Researcher: The target is a response regulator receiver domain-containing protein, with this sequence: MYYSCAIVDDEQHAIDVLLDYIEDTHFLRLADAFDNPVDALKTISAGDQIDFLFLDIDMDGMKGTELSQHLRSKARFVIYASSHLENEVRRIDSNFECYLGKPISMKRFTGTIDKLLRLNNLPMNN

The starting binder is this nanobody: QVQLVETGGGLVQPGGSLRLSCTASGFTSPYASSTWYRQAPGKQRELVAVIYNYRGKTNYTDSVRGRFTISRDNTKNMVYLQMNSLKPEDTAVYYCNVSLGSSWGQGTQVTVSS

Where do they meet?

Modeller: Numbering runs sequentially along each chain, without an antibody scheme. The binder's CDR1 loop lies along the target's stretch from Leu30 to Ala33 and reaches Gln12. CDR2 faces a target helix bearing Leu19 and the acidic Asp20, Glu23 and Asp24. In CDR3, Leu100 rests against the target's Ala31, Asp32, Phe34 and Ile50. All structures and binding effects here are computed, and only experiments could confirm them.

Researcher: What does S99G do in CDR3?

Modeller: It is predicted to strengthen binding and becomes the incumbent, the design on which further mutations are made. Ser99 only grazes the target's Asp32, and glycine makes little contact itself. However, neighbouring Leu100 gains contact with the target's Ile44 and a backbone hydrogen bond with its Asp48, while binder Ala32 bonds to target Asp32. Glycine may let the loop settle closer.

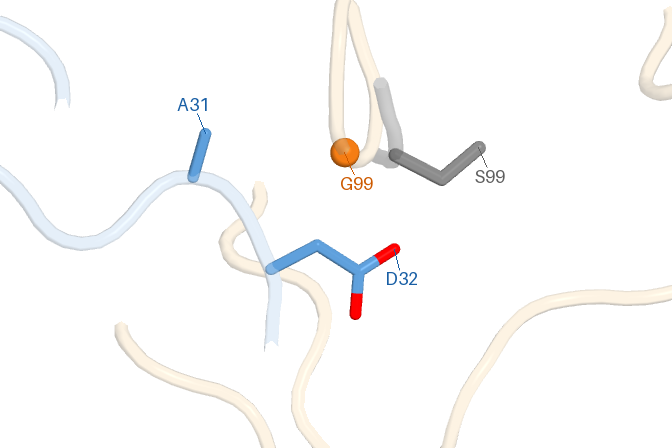
S99G is shown near target Ala31 and Asp32, with the old side chain gray, the new residue orange and target residues blue. Dashes in these pictures mark polar contacts in a single prediction; the discussion ignores those that don't recur across predictions.

Researcher: And Y52F, in CDR2?

Modeller: That variant scores below the incumbent. Both rings lie against the target's Glu23 and Leu30, but binder Val50 loses target Arg29, and binder Arg55 loses target Leu19. The tyrosine hydroxyl may help position the loop, although its own contacts do not show how.

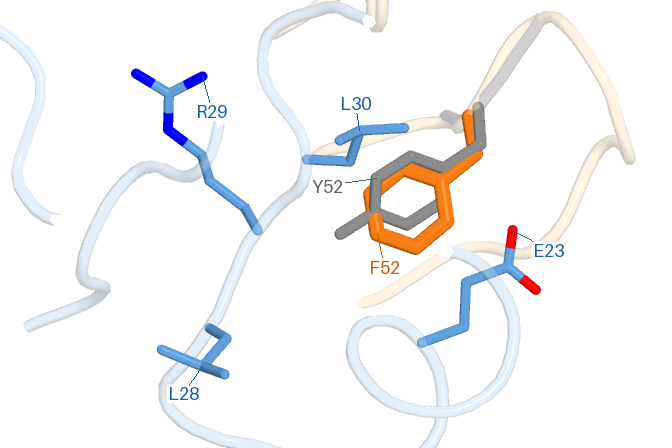
Y52F is shown with target Glu23, Leu28, Arg29 and Leu30.

Researcher: How does G101Y fare in CDR3?

Modeller: It is predicted to be harmless but no improvement, so Gly101 stays. Glycine skims the target's Asp48, whereas tyrosine reaches its Thr43. Elsewhere one hydrogen bond appears and another disappears, so gains and losses may cancel.

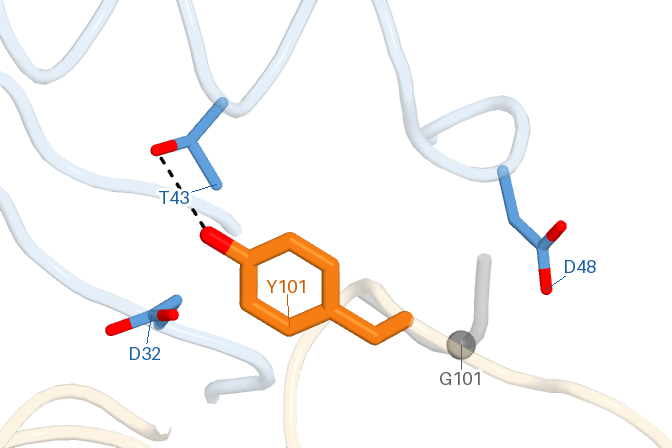
G101Y is shown with target Asp32, Thr43 and Asp48.

Researcher: What about S29Y in CDR1?

Modeller: It underperforms in silico. Ser29 hydrogen-bonds to the target's Asp32, which tyrosine hardly contacts. Its hydroxyl probably sits too far from the backbone to replace serine's.

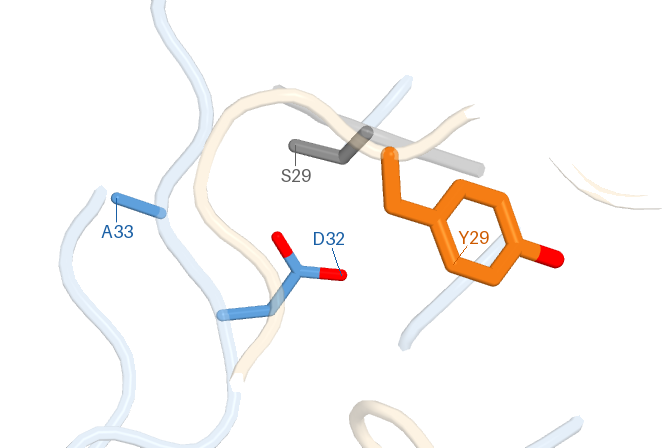
S29Y is shown beside target Asp32 and Ala33.

Researcher: And S29T at the same position?

Modeller: This scores level with the incumbent and is not kept. Threonine loses the bond to target Asp32 and finds no lasting partner, and a few contacts elsewhere also go. The contacts do not explain why this is tolerated.

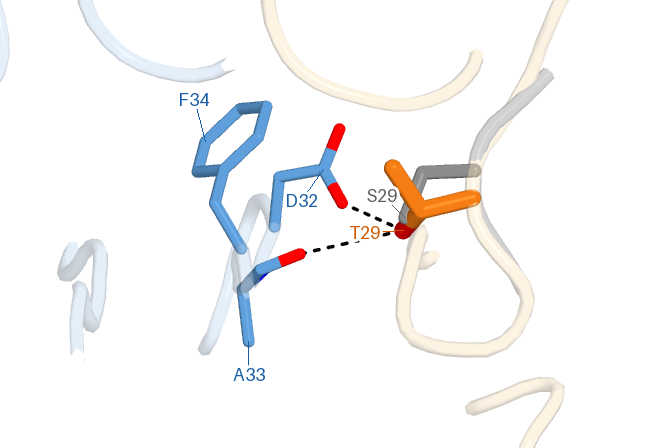
S29T is shown beside target Asp32, Ala33 and Phe34.

Researcher: Further along CDR1, what does S33M do?

Modeller: It is predicted to weaken binding. In the incumbent, Ser33 hydrogen-bonds to the target's Arg29 and the backbone of its Leu30 and Ala31. Methionine keeps the main-chain pairing with Ala31 and leans on Arg29, but has no hydroxyl to make the other bonds.

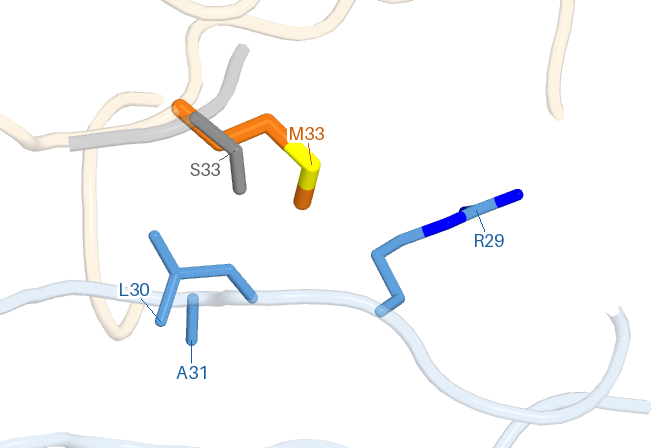
S33M is shown against target Arg29, Leu30 and Ala31.

Researcher: What happens with P30K, also in CDR1?

Modeller: It outperforms the incumbent in silico, so S99G/P30K is carried forward. Proline has no stable target contact, and lysine only brushes the target's Gln12. So slight a contact explains little; removing proline's backbone constraint, or adding positive charge near an acidic surface, might contribute.

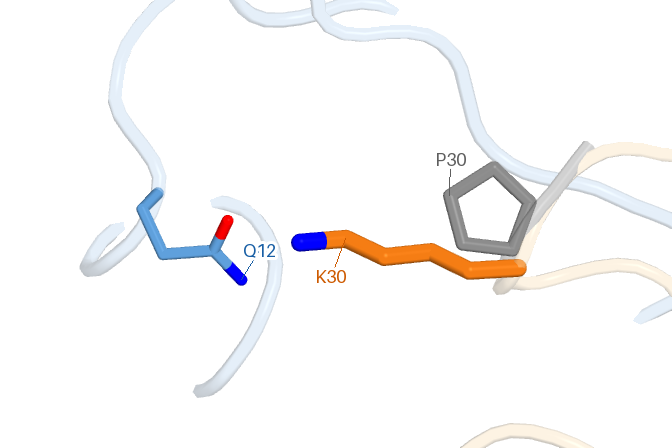
P30K is shown near target Gln12.

Researcher: How does S29F do on that background?

Modeller: The variant is predicted to bind more weakly. Phenylalanine loses serine's bond to target Asp32, and the binder shifts position. Its Tyr31 leaves the target's Gln12, Ile15 and Ala33, and CDR1 picks up target Thr43 instead, apparently a poor exchange.

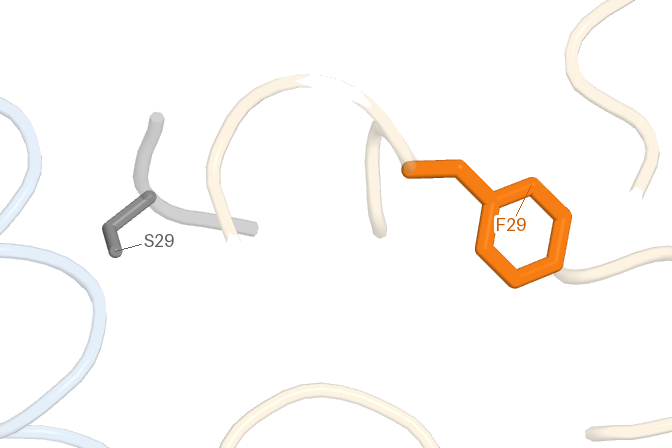
S29F is shown with the old binder laid onto the new pose and no target residue near enough to draw.

Researcher: What about N97R, at the base of CDR3?

Modeller: Predicted binding is essentially unchanged, and Asn97 stays. Arginine turns a marginal contact with the target's Asp48 into a salt bridge, but binder Ser102 loses its hold on target Ala46 and Gly47. Those losses may offset the new charge pair.

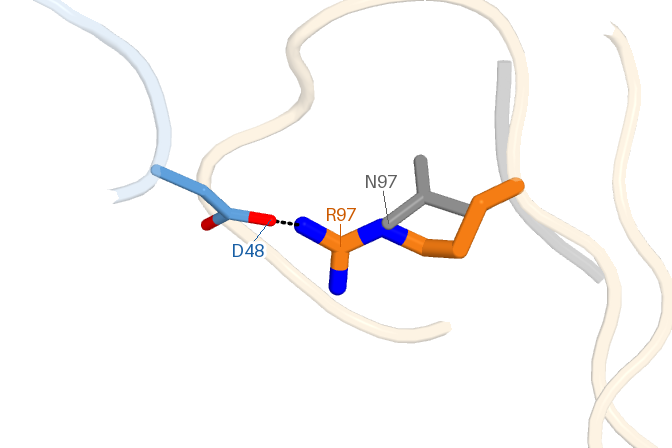
N97R is shown with target Asp48.

Researcher: Back in CDR1, how does S33A compare?

Modeller: It scores far below the incumbent. Alanine preserves the main-chain bond with target Ala31 but loses the side-chain bond to the backbone of target Leu30. Binder Ala32 also loses its bond to target Asp32. Small size alone seems insufficient here.

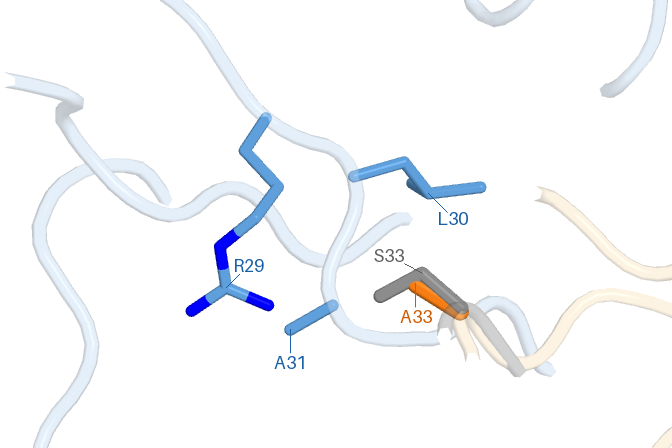
S33A is shown against target Arg29, Leu30 and Ala31.

Researcher: And S33Y?

Modeller: That mutation is predicted to be very harmful. No reliable binding arrangement emerges, so there are no new contacts to interpret. A plausible inference is that a ring cannot fit where serine meets the target's backbone.

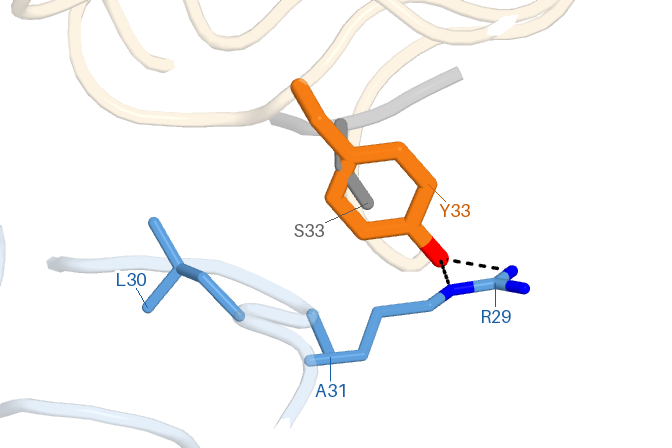
S33Y is shown with target Arg29, Leu30 and Ala31.

Researcher: In CDR2, what does R55I do?

Modeller: It underperforms in silico. In the current incumbent, Arg55 forms salt bridges with the target's Asp16 and Asp20 and lies against its Leu19. Isoleucine touches Leu19 and Glu23 on that helix but cannot pair with acids, and binder Lys57 also loses its bridge to target Asp24.

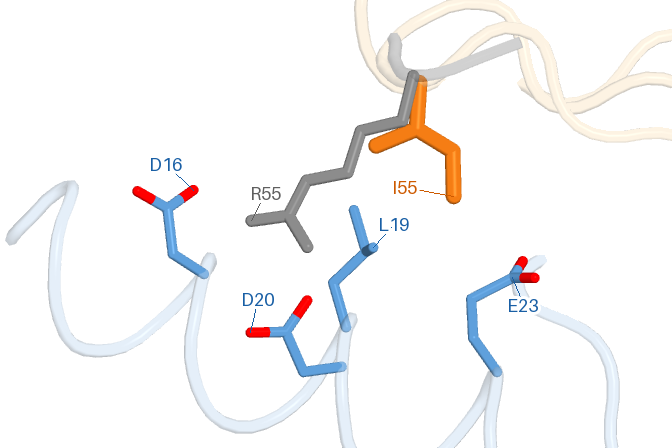
R55I is shown with target Asp16, Leu19, Asp20 and Glu23.

Researcher: How about R55Y?

Modeller: It scores below the incumbent. Tyrosine keeps contact with target Leu19 and hydrogen-bonds to target Asp16, but a neutral hydroxyl apparently cannot replace arginine's salt bridges.

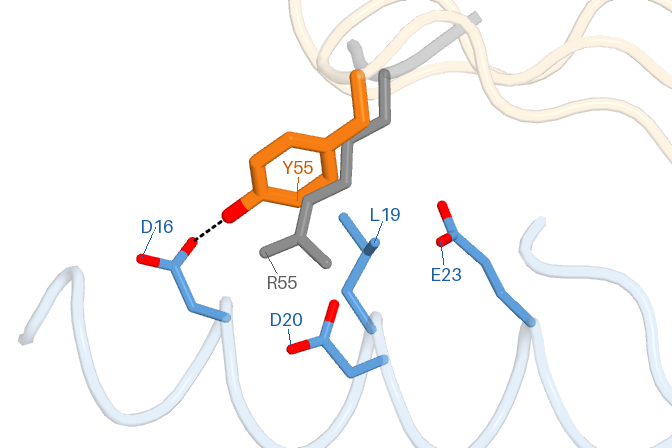
R55Y is shown beside target Asp16, Leu19, Asp20 and Glu23.

Researcher: And R55N?

Modeller: This too is predicted to weaken binding. Asparagine hydrogen-bonds to the target's Glu23, giving up the salt bridges and the contact with its Leu19. Aliphatic, aromatic and polar replacements all fall short, suggesting that this acidic helix favors a long, positive side chain.

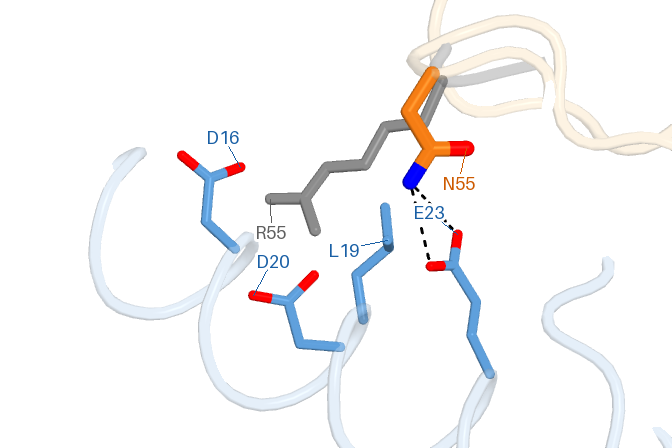
R55N is shown near target Asp16, Leu19, Asp20 and Glu23.

Researcher: What does A32G do in CDR1?

Modeller: It is predicted to be helpful, making S99G/P30K/A32G the incumbent. The backbone bond to target Asp32 persists, and new hydrogen bonds join binder Lys30 to target Gln12, binder Ser33 to target Arg29, and binder Tyr52 to the backbone of target Leu30. Removing the methyl group may let the surrounding residues align better.

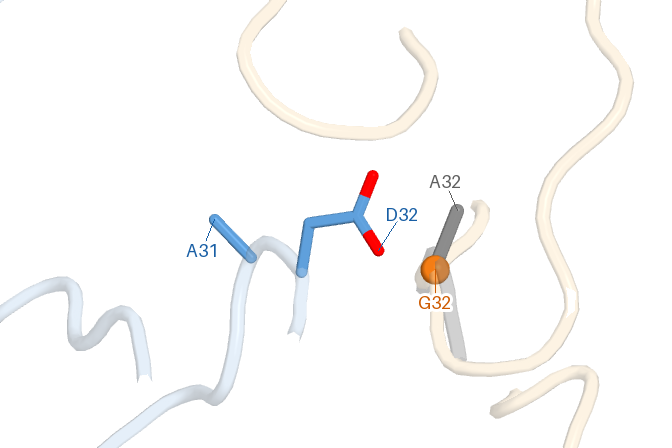
A32G is shown beside target Ala31 and Asp32.

Researcher: What about K57H in CDR2?

Modeller: It scores about the same, so Lys57 remains. Lysine's salt bridge with target Asp24 gives way to a hydrogen bond with target Glu23, which both side chains rest against. One polar interaction seems able to substitute for the other.

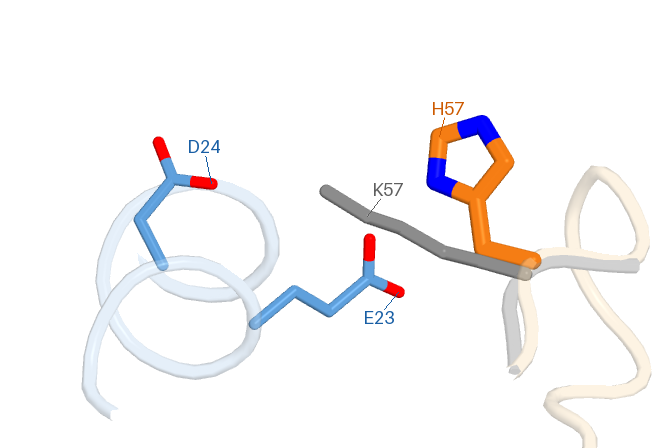
K57H is shown with target Glu23 and Asp24.

Researcher: How does Y31T fare in CDR1?

Modeller: It underperforms by a wide margin in silico. Tyr31 hydrogen-bonds to the target's Gln12 and nestles against its Ile15 and Ala33. With threonine, the binder cannot be placed with confidence. The shorter side chain probably cannot span that patch.

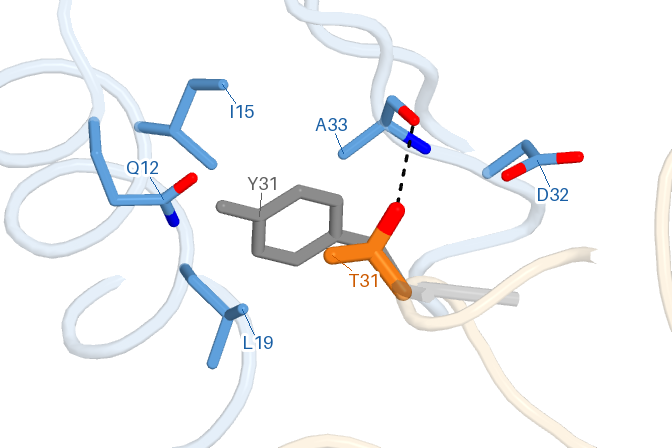
Y31T is shown with target Gln12, Ile15, Leu19, Asp32 and Ala33.

Researcher: What happens with S33D?

Modeller: The variant is predicted to bind much more weakly. Aspartate bonds to the backbone of target Leu30, but serine's links to target Arg29 and Ala31 vanish, as does the bond from binder Gly32 to target Asp32. The main-chain pairing moves from Ala31 to Leu30, suggesting a loop pulled out of register.

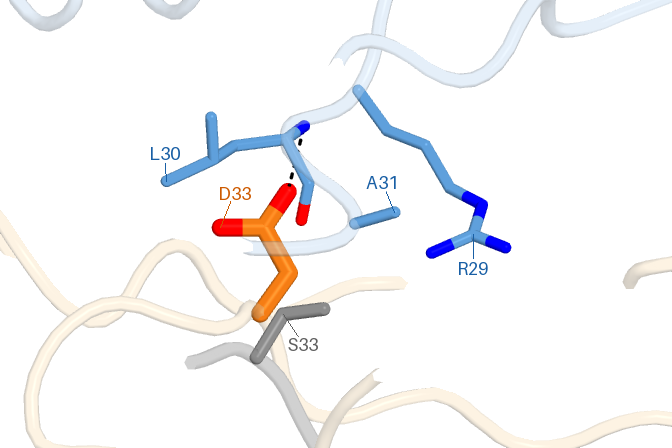
S33D is shown against target Arg29, Leu30 and Ala31.

Researcher: And S33V?

Modeller: It scores far below the incumbent. Valine touches target Leu30 but makes none of serine's hydrogen bonds, even the main-chain one, and binder Gly32 and Tyr52 lose hydrogen bonds too. Its branched, nonpolar side chain may hold the backbones apart.

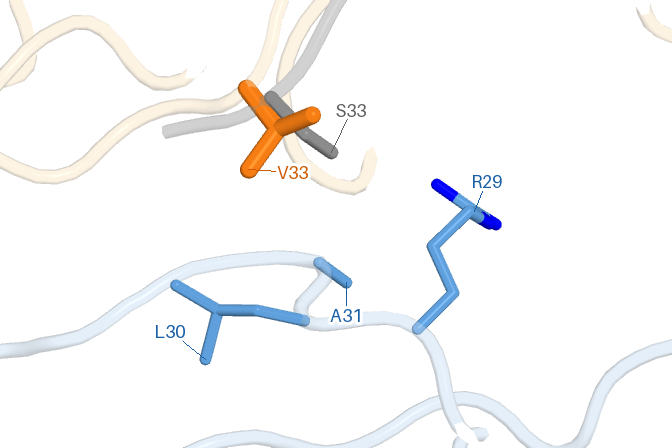
S33V is shown beside target Arg29, Leu30 and Ala31.

Researcher: Which design is best overall?

Modeller: S99G/P30K/A32G, which is predicted to bind far more tightly than the start and has a confidently modelled interface. Its sequence is: QVQLVETGGGLVQPGGSLRLSCTASGFTSKYGSSTWYRQAPGKQRELVAVIYNYRGKTNYTDSVRGRFTISRDNTKNMVYLQMNSLKPEDTAVYYCNVGLGSSWGQGTQVTVSS

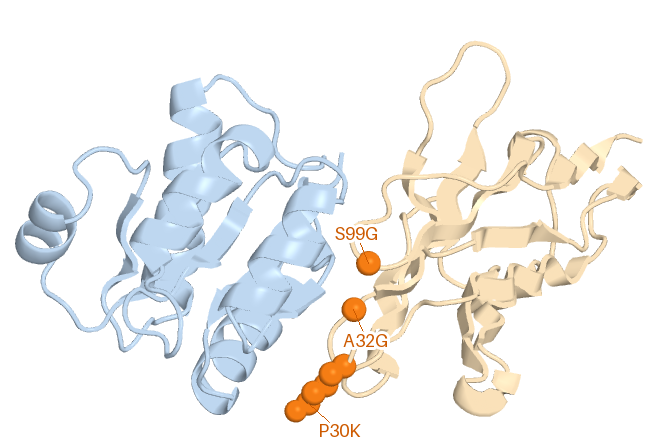
The whole final complex is shown with the target pale blue, the binder pale orange and S99G/P30K/A32G as orange spheres.

Researcher: What does this target want from a binder?

Modeller: The predictions favor a CDR1 that fits closely against the target from Arg29 to Ala33. That means serine at binder position 33, small and able to hydrogen-bond to the target's backbone, and tyrosine at 31, offering both a ring and a hydroxyl. Binder position 29 suits serine or threonine, and 30 does better with lysine than proline.

In CDR2, they favor Arg55 facing the acidic helix and tyrosine over phenylalanine at 52, while 57 accepts lysine or histidine. In CDR3, Leu100 covers the hydrophobic patch around the target's Phe34, Ile44 and Ile50, though no variant tests it. Glycines at binder positions 32 and 99 are favored, probably because they help their neighbours engage.

The predictions argue against replacing the binder's Ser33, shortening its Tyr31, putting an aromatic ring at 29 or removing the charge at 55. An added contact, as at binder position 97 or 101, need not improve predicted binding when others are lost along with it.